Side-chain replacements in a minibinder against 5-carboxymethyl-2-hydroxymuconate isomerase

The target is 5-carboxymethyl-2-hydroxymuconate isomerase from Pseudomonadota.

Target sequence: MPHLVIEATANLRLETSPGELLEQANAALFASGQFGEADIKSRFVTLEAYRQGTAAVERAYLHACLSILDGRDAATRQALGESLCEVLAGAVAGGGEEGVQVSVEVREMERASYAKRVVARQR

Starting binder sequence: NPSSSSGAASERFKKFMSLLRKAIATRRRVRKARKAGKSGSKKSKKDARKEKSLRRQIRELLEEAMQ

In silico complex, binder last:
Amino acid sequence: MPHLVIEATANLRLETSPGELLEQANAALFASGQFGEADIKSRFVTLEAYRQGTAAVERAYLHACLSILDGRDAATRQALGESLCEVLAGAVAGGGEEGVQVSVEVREMERASYAKRVVARQR
Amino acid sequence: NPSSSSGAASERFKKFMSLLRKAIATRRRVRKARKAGKSGSKKSKKDARKEKSLRRQIRELLEEAMQ
Repeated sequence: MPHLVIEATANLRLETSPGELLEQANAALFASGQFGEADIKSRFVTLEAYRQGTAAVERAYLHACLSILDGRDAATRQALGESLCEVLAGAVAGGGEEGVQVSVEVREMERASYAKRVVARQR
Repeated sequence: NPSSSSGAASERFKKFMSLLRKAIATRRRVRKARKAGKSGSKKSKKDARKEKSLRRQIRELLEEAMQ
């Protein structure tokens, strides 16, 4: 851990490639001092079926969920979420009157519910 | 404030976010000039060099953090 999932509606226009966005998001997480560099795992998911609200208006949104182990205080979780939100917002092309909604949730995983192994390279 | 290592990481994080904000703003100016057909201007060329410099500074910051 951490694990980051970025979800974007298929109609979303980005200033960067999804790969560059993932790189920038991982960089922010590493710069936070909260995680080992190699432990930061992220992915980008394009949403083919999506809906925002009930109005007959074309809209796009970007949402991310960061999953971390417990032990960090609320101020730390808030700083992580706000920093990631800033990274994501910076990658969005456009931003007219209605704009693109960008959101981040930071979730804690219970340690009893999380398992990880490193599989060594066989020679 | 628990330790000196925690304080150093906090300062690094603030610097990373500051550099990122500048890089985002600079990239947007470069794109705006490009859409207006001004990508060859003296100001646009300066902004492009600034963006490259900011990206280099971010990379150096992260490399220091890995040591």

All structures and binding effects here are model predictions, so experiments might show something different.

Problem 1. Does S4N/R34E in the binder weaken its interaction with the target?

Solution. No, the predicted interaction is essentially unaffected. Binder position 4 lies in the N-terminal loop and position 34 in helix 1, and neither holds a steady contact with the target before or after. That may be why even a charge reversal is tolerated. The starting sequence remains the working design.

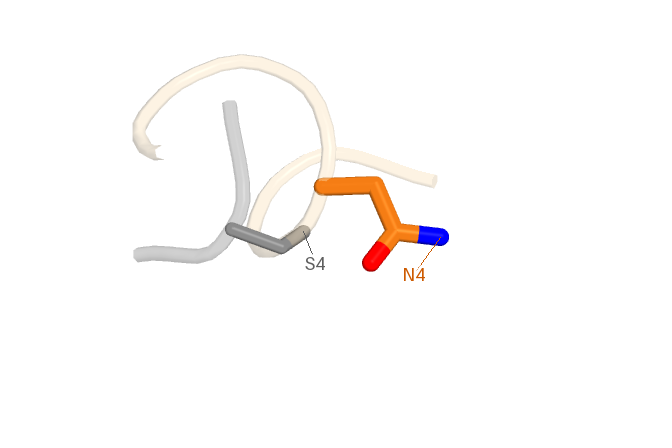
S4N, with no target residue near enough to draw; close-ups show the old side chain in gray, the new one in orange and target residues in blue. These views use one predicted model apiece and draw its polar contacts as dashes; the text goes by what most predictions agree on, which may be fewer bonds.

Problem 2. Tell me if R21H/I24L compromises binding.

Solution. Yes, predicted binding is compromised. In binder helix 1, R21 forms a salt bridge with target E86, while the shorter, mostly neutral histidine only rests against it. Leucine at 24 meets target G90 as isoleucine does. The lost charge pair is a plausible cause, though binder R28 also loses a hydrogen bond to the backbone of target A89. Neither replacement is kept.

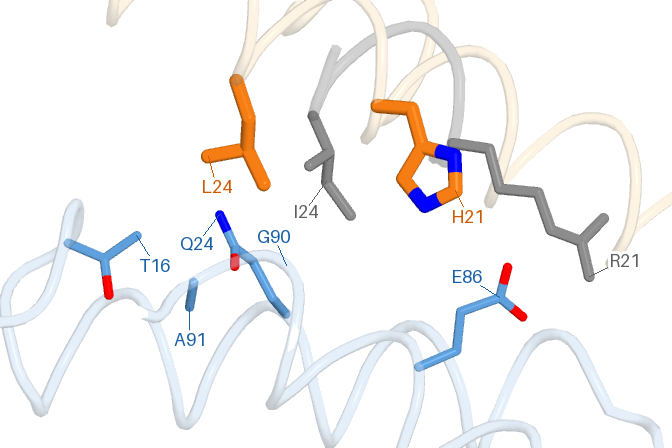
R21H and I24L, with target residues including E86, G90 and A91.

Problem 3. Should R27V/R55A go into affinity maturation?

Solution. No, it is predicted to undermine binding severely. Binder R27, in helix 1, forms a salt bridge with target E20, which R55 in helix 2 also grazes. With both arginines gone, the binder cannot be placed reliably, so its new contacts are unknown. Removing positive charge beside this glutamate probably matters, but the two effects cannot be separated. The working design stands.

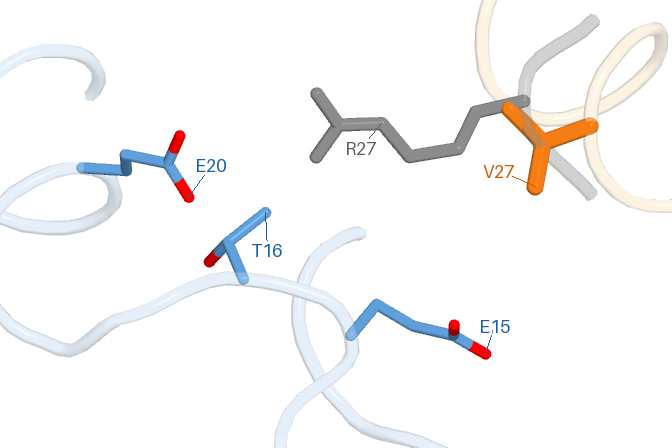
R27V, with target E15, T16 and E20.

Problem 4. Does S4N/L20H weaken the interaction?

Solution. No, the modelled interaction tightens, and both replacements enter the working design. In binder helix 1, L20 lies against target V87; histidine keeps that contact and also reaches target Q24. A flat, partly polar ring may suit a site between a hydrophobic side chain and an amide. Binder N4 still has no steady partner and was part of a neutral pair in round 1, making L20H the likelier contributor.

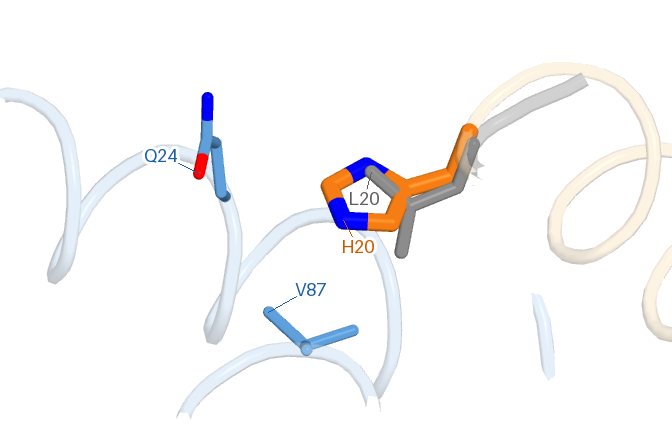
L20H, with target Q24 and V87.

Problem 5. Tell me if F16I/R31Y compromises binding.

Solution. Yes, predicted binding is badly compromised. In binder helix 1, F16 covers target A27, A28 and A31, while R31 lies along target E15 and hydrogen bonds to its backbone. The variant yields no dependable model of the complex. Isoleucine may be too small to cover the alanine patch, and tyrosine may lack the flexible reach of arginine. Both are discarded.

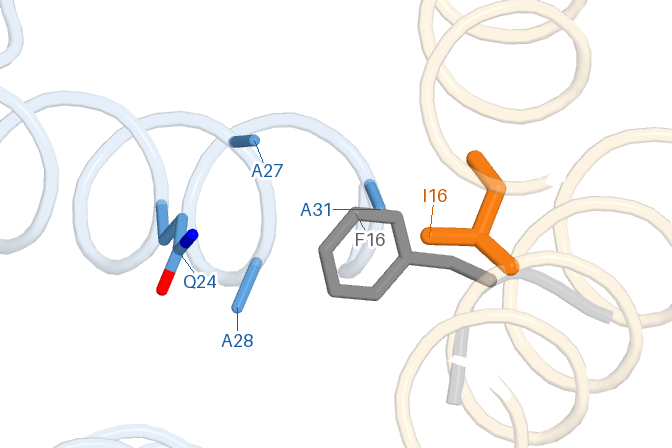
F16I, with target Q24, A27, A28 and A31.

Problem 6. Should S3Q/S5N go into affinity maturation?

Solution. It is optional, as predicted binding seems unaffected. Both positions are in the binder's N-terminal loop, where neither the serines nor the longer amides that replace them settle against the target. The working design stays as it is.

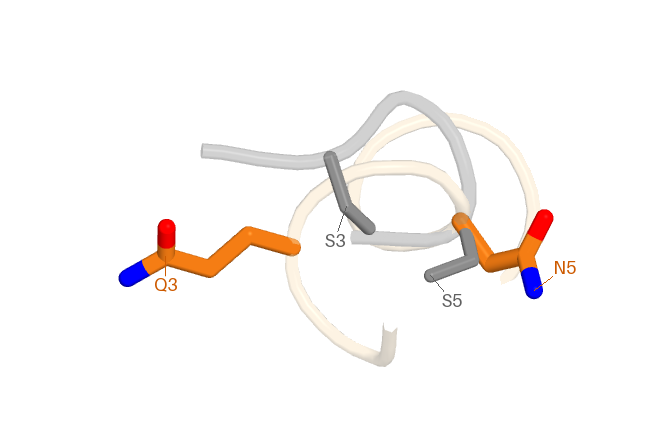
S3Q and S5N, with no target residue near enough to draw.

Problem 7. Does G7P/R55W weaken the interaction?

Solution. No, the interaction is predicted to tighten, and both replacements are carried forward. Binder R55, which in the working design forms a salt bridge with target E20, gives way to a tryptophan lying against target Q24. Position 7, at the start of binder helix 1, has no steady contact as either residue. Proline may restrain that end of the helix, and the broad indole may add useful packing, but neither can take the credit alone.

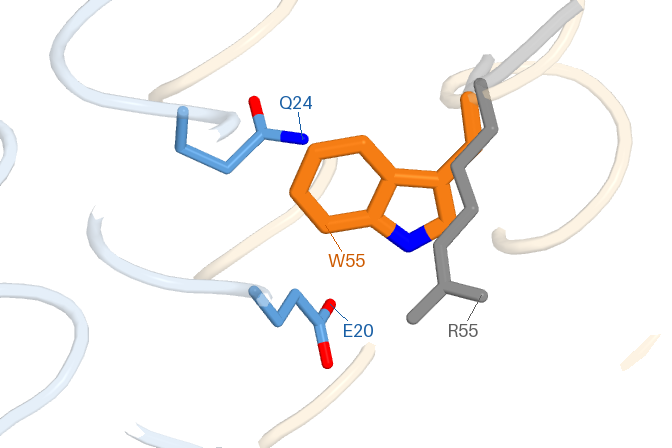
R55W, with target E20 and Q24.

Problem 8. Tell me if S5N/H20F compromises binding.

Solution. It doesn't; it strengthens predicted binding, and both replacements join the working design. Binder F20 touches target Q24 and V87, whereas H20 has retained only V87 since round 7. Binder S5 skims target S32 and Q34, but N5 hydrogen bonds to target Q34 and T76, and neighbouring binder N4 now engages target G33 and Q34. Fuller ring packing and an anchored loop may both help. S5N made no such bonds in round 6, so its role appears to depend on the rest of the sequence.

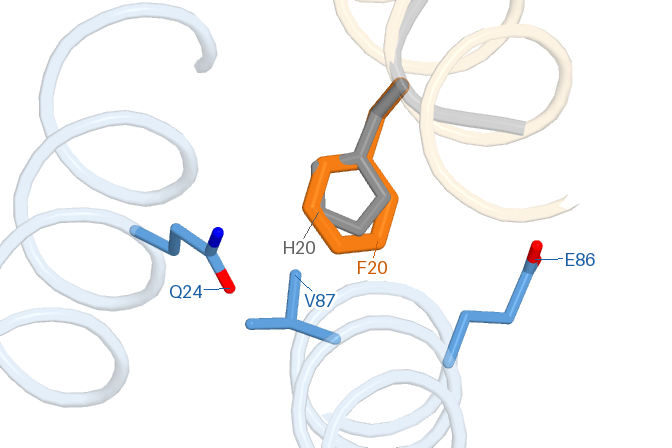
H20F, with target Q24, E86 and V87.

Problem 9. Should S3Y/R28Y go into affinity maturation?

Solution. No, it seems to undermine binding in the model. In the binder loop, Y3 rests on target Q34 and R72, which serine only brushes. In helix 1, however, Y28 loses the arginine's salt bridge to target E15 and its hydrogen bonds to the backbone of target A89 and V92. That network probably outweighs the new packing, even though binder R31 picks up a salt bridge to target E15. The pair is dropped.

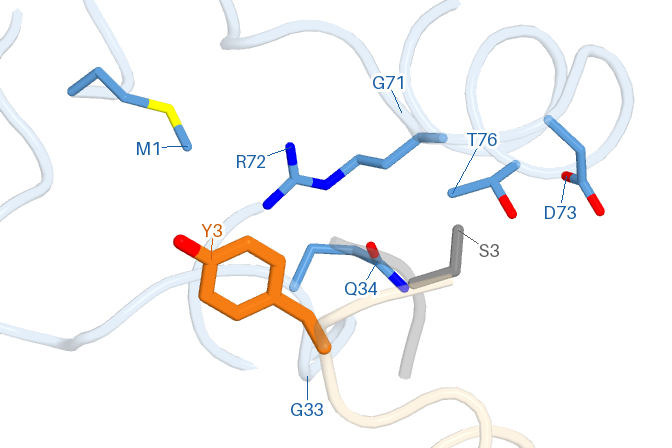
S3Y, with target residues including Q34, G71 and R72.

Problem 10. Does R12Y/A65F weaken the interaction?

Solution. Yes, it greatly weakens the predicted interaction. Position 12 in binder helix 1 only grazes target A31 with either side chain. Near the end of helix 2, binder A65 sits against target F30, and phenylalanine spreads further, onto target A31 and G33. Meanwhile binder N4 loses its hold on target G33, and binder P2 on target G71. The bulky ring may disturb the loop's seating, though R12Y could share the blame. Neither is kept.

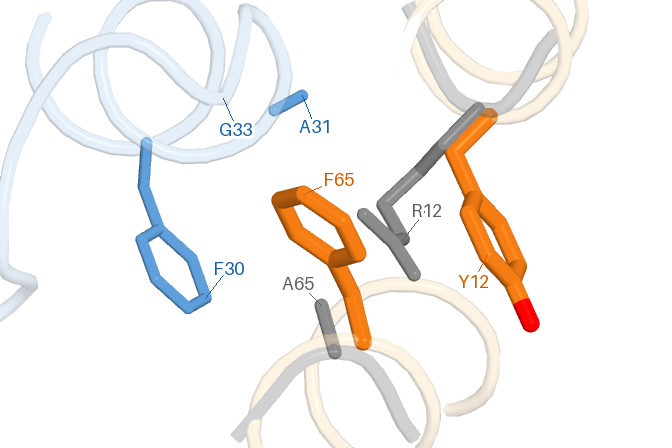
A65F and R12Y, with target F30, A31 and G33.

Problem 11. Tell me if M17N/R27E compromises binding.

Solution. Yes, computed binding is compromised. In binder helix 1, M17 lies across target S83 and E86, and asparagine trades that packing for a hydrogen bond to S83. Binder R27 hydrogen bonds to target T16 and pairs with target E20, while glutamate does neither and may be repelled. This agrees with round 3 in suggesting a need for positive charge here, although losing methionine may also cost something. The working design is unchanged.

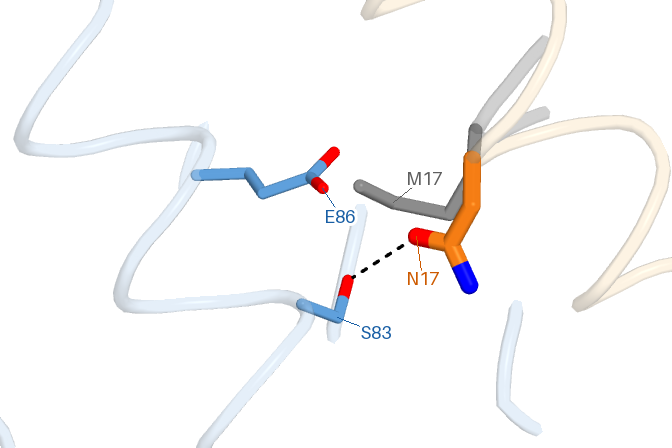
M17N, with target S83 and E86.

Problem 12. Should R12Y/L62I go into affinity maturation?

Solution. No, it is expected to undermine binding. Binder Y12 now presses on target A31, which arginine hardly reaches, and I62 in helix 2 adds target F30 to the leucine's contact with target A27. These local gains do not explain the decline. The binder loop also rearranges its contacts, with P2 leaving target G71, but the cause remains uncertain. Both replacements are left out.

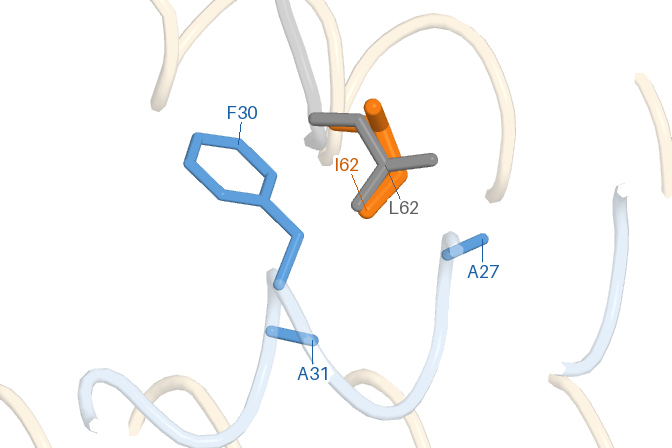
L62I, with target A27, F30 and A31.

Problem 13. Does S3Q/A65M weaken the interaction?

Solution. Yes, it weakens the modelled interaction and is not adopted. Binder Q3 loses the serine's glancing contacts, while M65 extends beyond target F30 to A31. As in round 10, a larger residue at 65 comes with loss of the hydrogen bond from binder N4 to the backbone of target G33. Crowding is a reasonable inference. S3Q seemed harmless in round 6, but the loop was not yet anchored then.

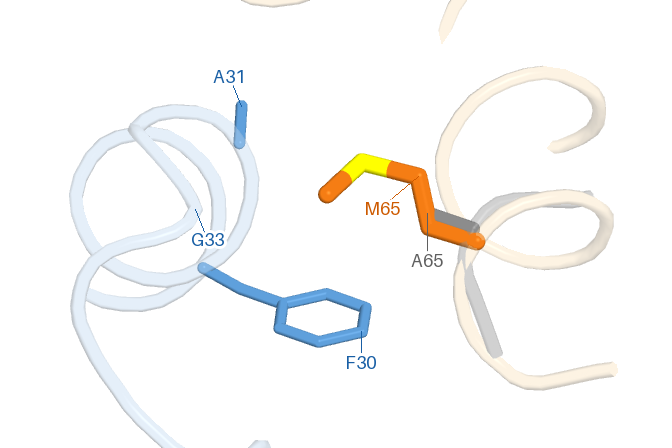
A65M, with target F30, A31 and G33.

Problem 14. Tell me if N4A/A65G compromises binding.

Solution. Yes, binding is predicted to suffer. Binder A4 touches target Q34 but lacks the amide with which N4 bonds to the backbone of target G33. Binder G65 scarcely reaches target F30, having lost the alanine methyl group, and glycine also tends to destabilize helices. Either loss could account for the result, and the working design keeps N4 and A65.

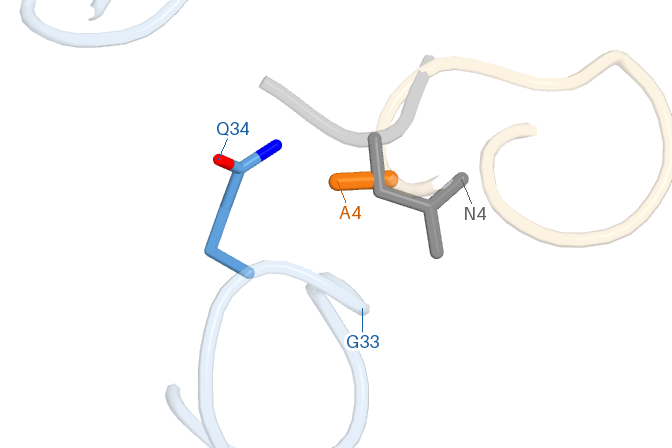
N4A, with target G33 and Q34.

Problem 15. Should F13H/R31I go into affinity maturation?

Solution. It is optional; computed binding seems unaffected. In binder helix 1, F13 lies against target A31, S32 and S83. Histidine preserves the packing on A31 and S32 and hydrogen bonds to S83, so a polar ring appears to serve about as well. Binder I31 stays against target E15 without the arginine's hydrogen bond to its backbone. With no clear gain, the pair is not carried forward.

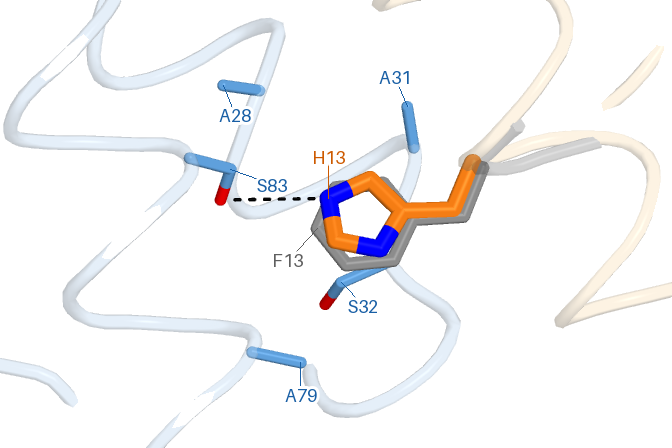
F13H, with target residues including A31, S32 and S83.

Problem 16. Does F13S/R31Y weaken the interaction?

Solution. Yes, the predicted interaction weakens sharply. Binder S13 only brushes target A31 and S32 and no longer reaches target S83, while binder Y31 loses the arginine's contact with target E15. Round 15 changed the same positions but preserved packing at both, which suggests that keeping these surfaces covered matters more than the exact residues. How the damage divides between them is unknown, and both are discarded.

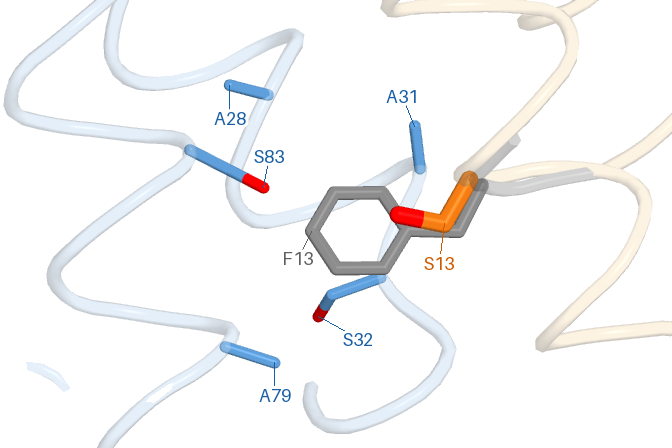
F13S, with target residues including A31, S32 and S83.

Problem 17. Tell me if W55S/L62Y compromises binding.

Solution. Yes, modelled binding is severely compromised. In binder helix 2, W55 only skims target Q24, and serine has no steady contact. Binder Y62 adds target F30 to the leucine's contact with target A27, yet binder R27 loses its salt bridge to target E20. The larger ring might shift the helices, or tryptophan might give support that its light contact does not reveal. Neither replacement is kept.

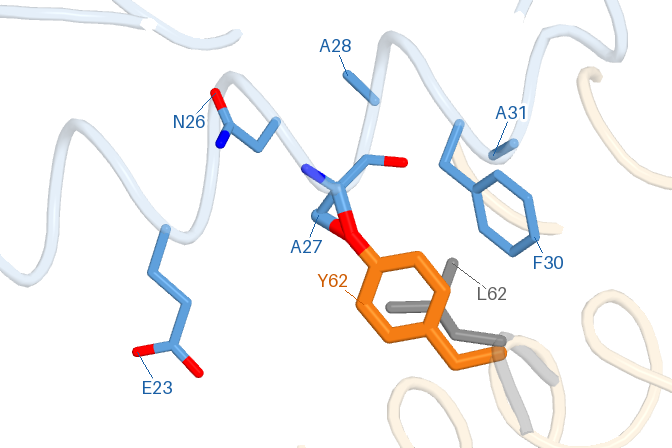
L62Y, with target residues including A27 and F30.

The best design is the working design from round 8, carrying S4N/S5N/G7P/L20F/R55W relative to the start. It is predicted to bind far better than the starting binder, and its interface is modelled with confidence.

Final binder sequence: NPSNNSPAASERFKKFMSLFRKAIATRRRVRKARKAGKSGSKKSKKDARKEKSLWRQIRELLEEAMQ

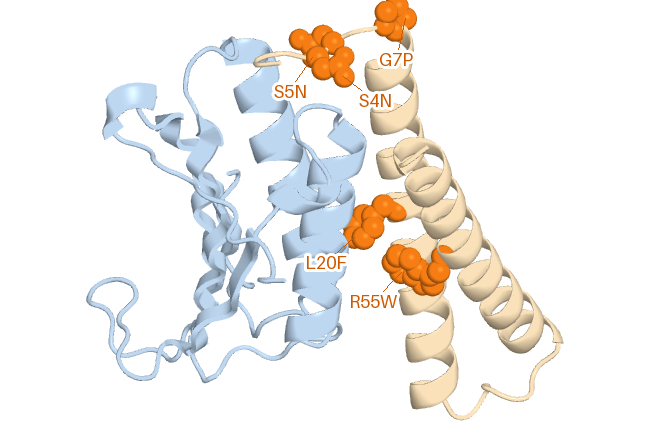
The whole final complex, with the target in pale blue, the binder in pale orange and side chains that differ from the start as orange spheres.

Against this target, the predictions favor a hydrophobic face on binder helix 1: F16 over target A27, A28 and A31, M17 on target S83 and E86, and I24 on target G90. They favor rings at binder position 13, where phenylalanine and histidine both appear to serve, and at 20, where the best design sets phenylalanine against target Q24 and V87. Around this face, binder R21, R27 and R28 pair with target E86, E20 and E15 respectively, and arginine or isoleucine at binder position 31 keeps contact with target E15.

The predictions also favor asparagines at binder positions 4 and 5, bonding to target G33, Q34 and T76, and P7 and W55, which arrived together. In helix 2, binder L62 rests on target A27, and A65 and M66 on target F30. Since replacements came in pairs, the warnings are inferences: avoid removing the salt-bridging arginines, giving up the rings at 13 and 16, placing tyrosine at 12 or 31, or departing from leucine at 62 and alanine at 65, even when a replacement touches more of the target.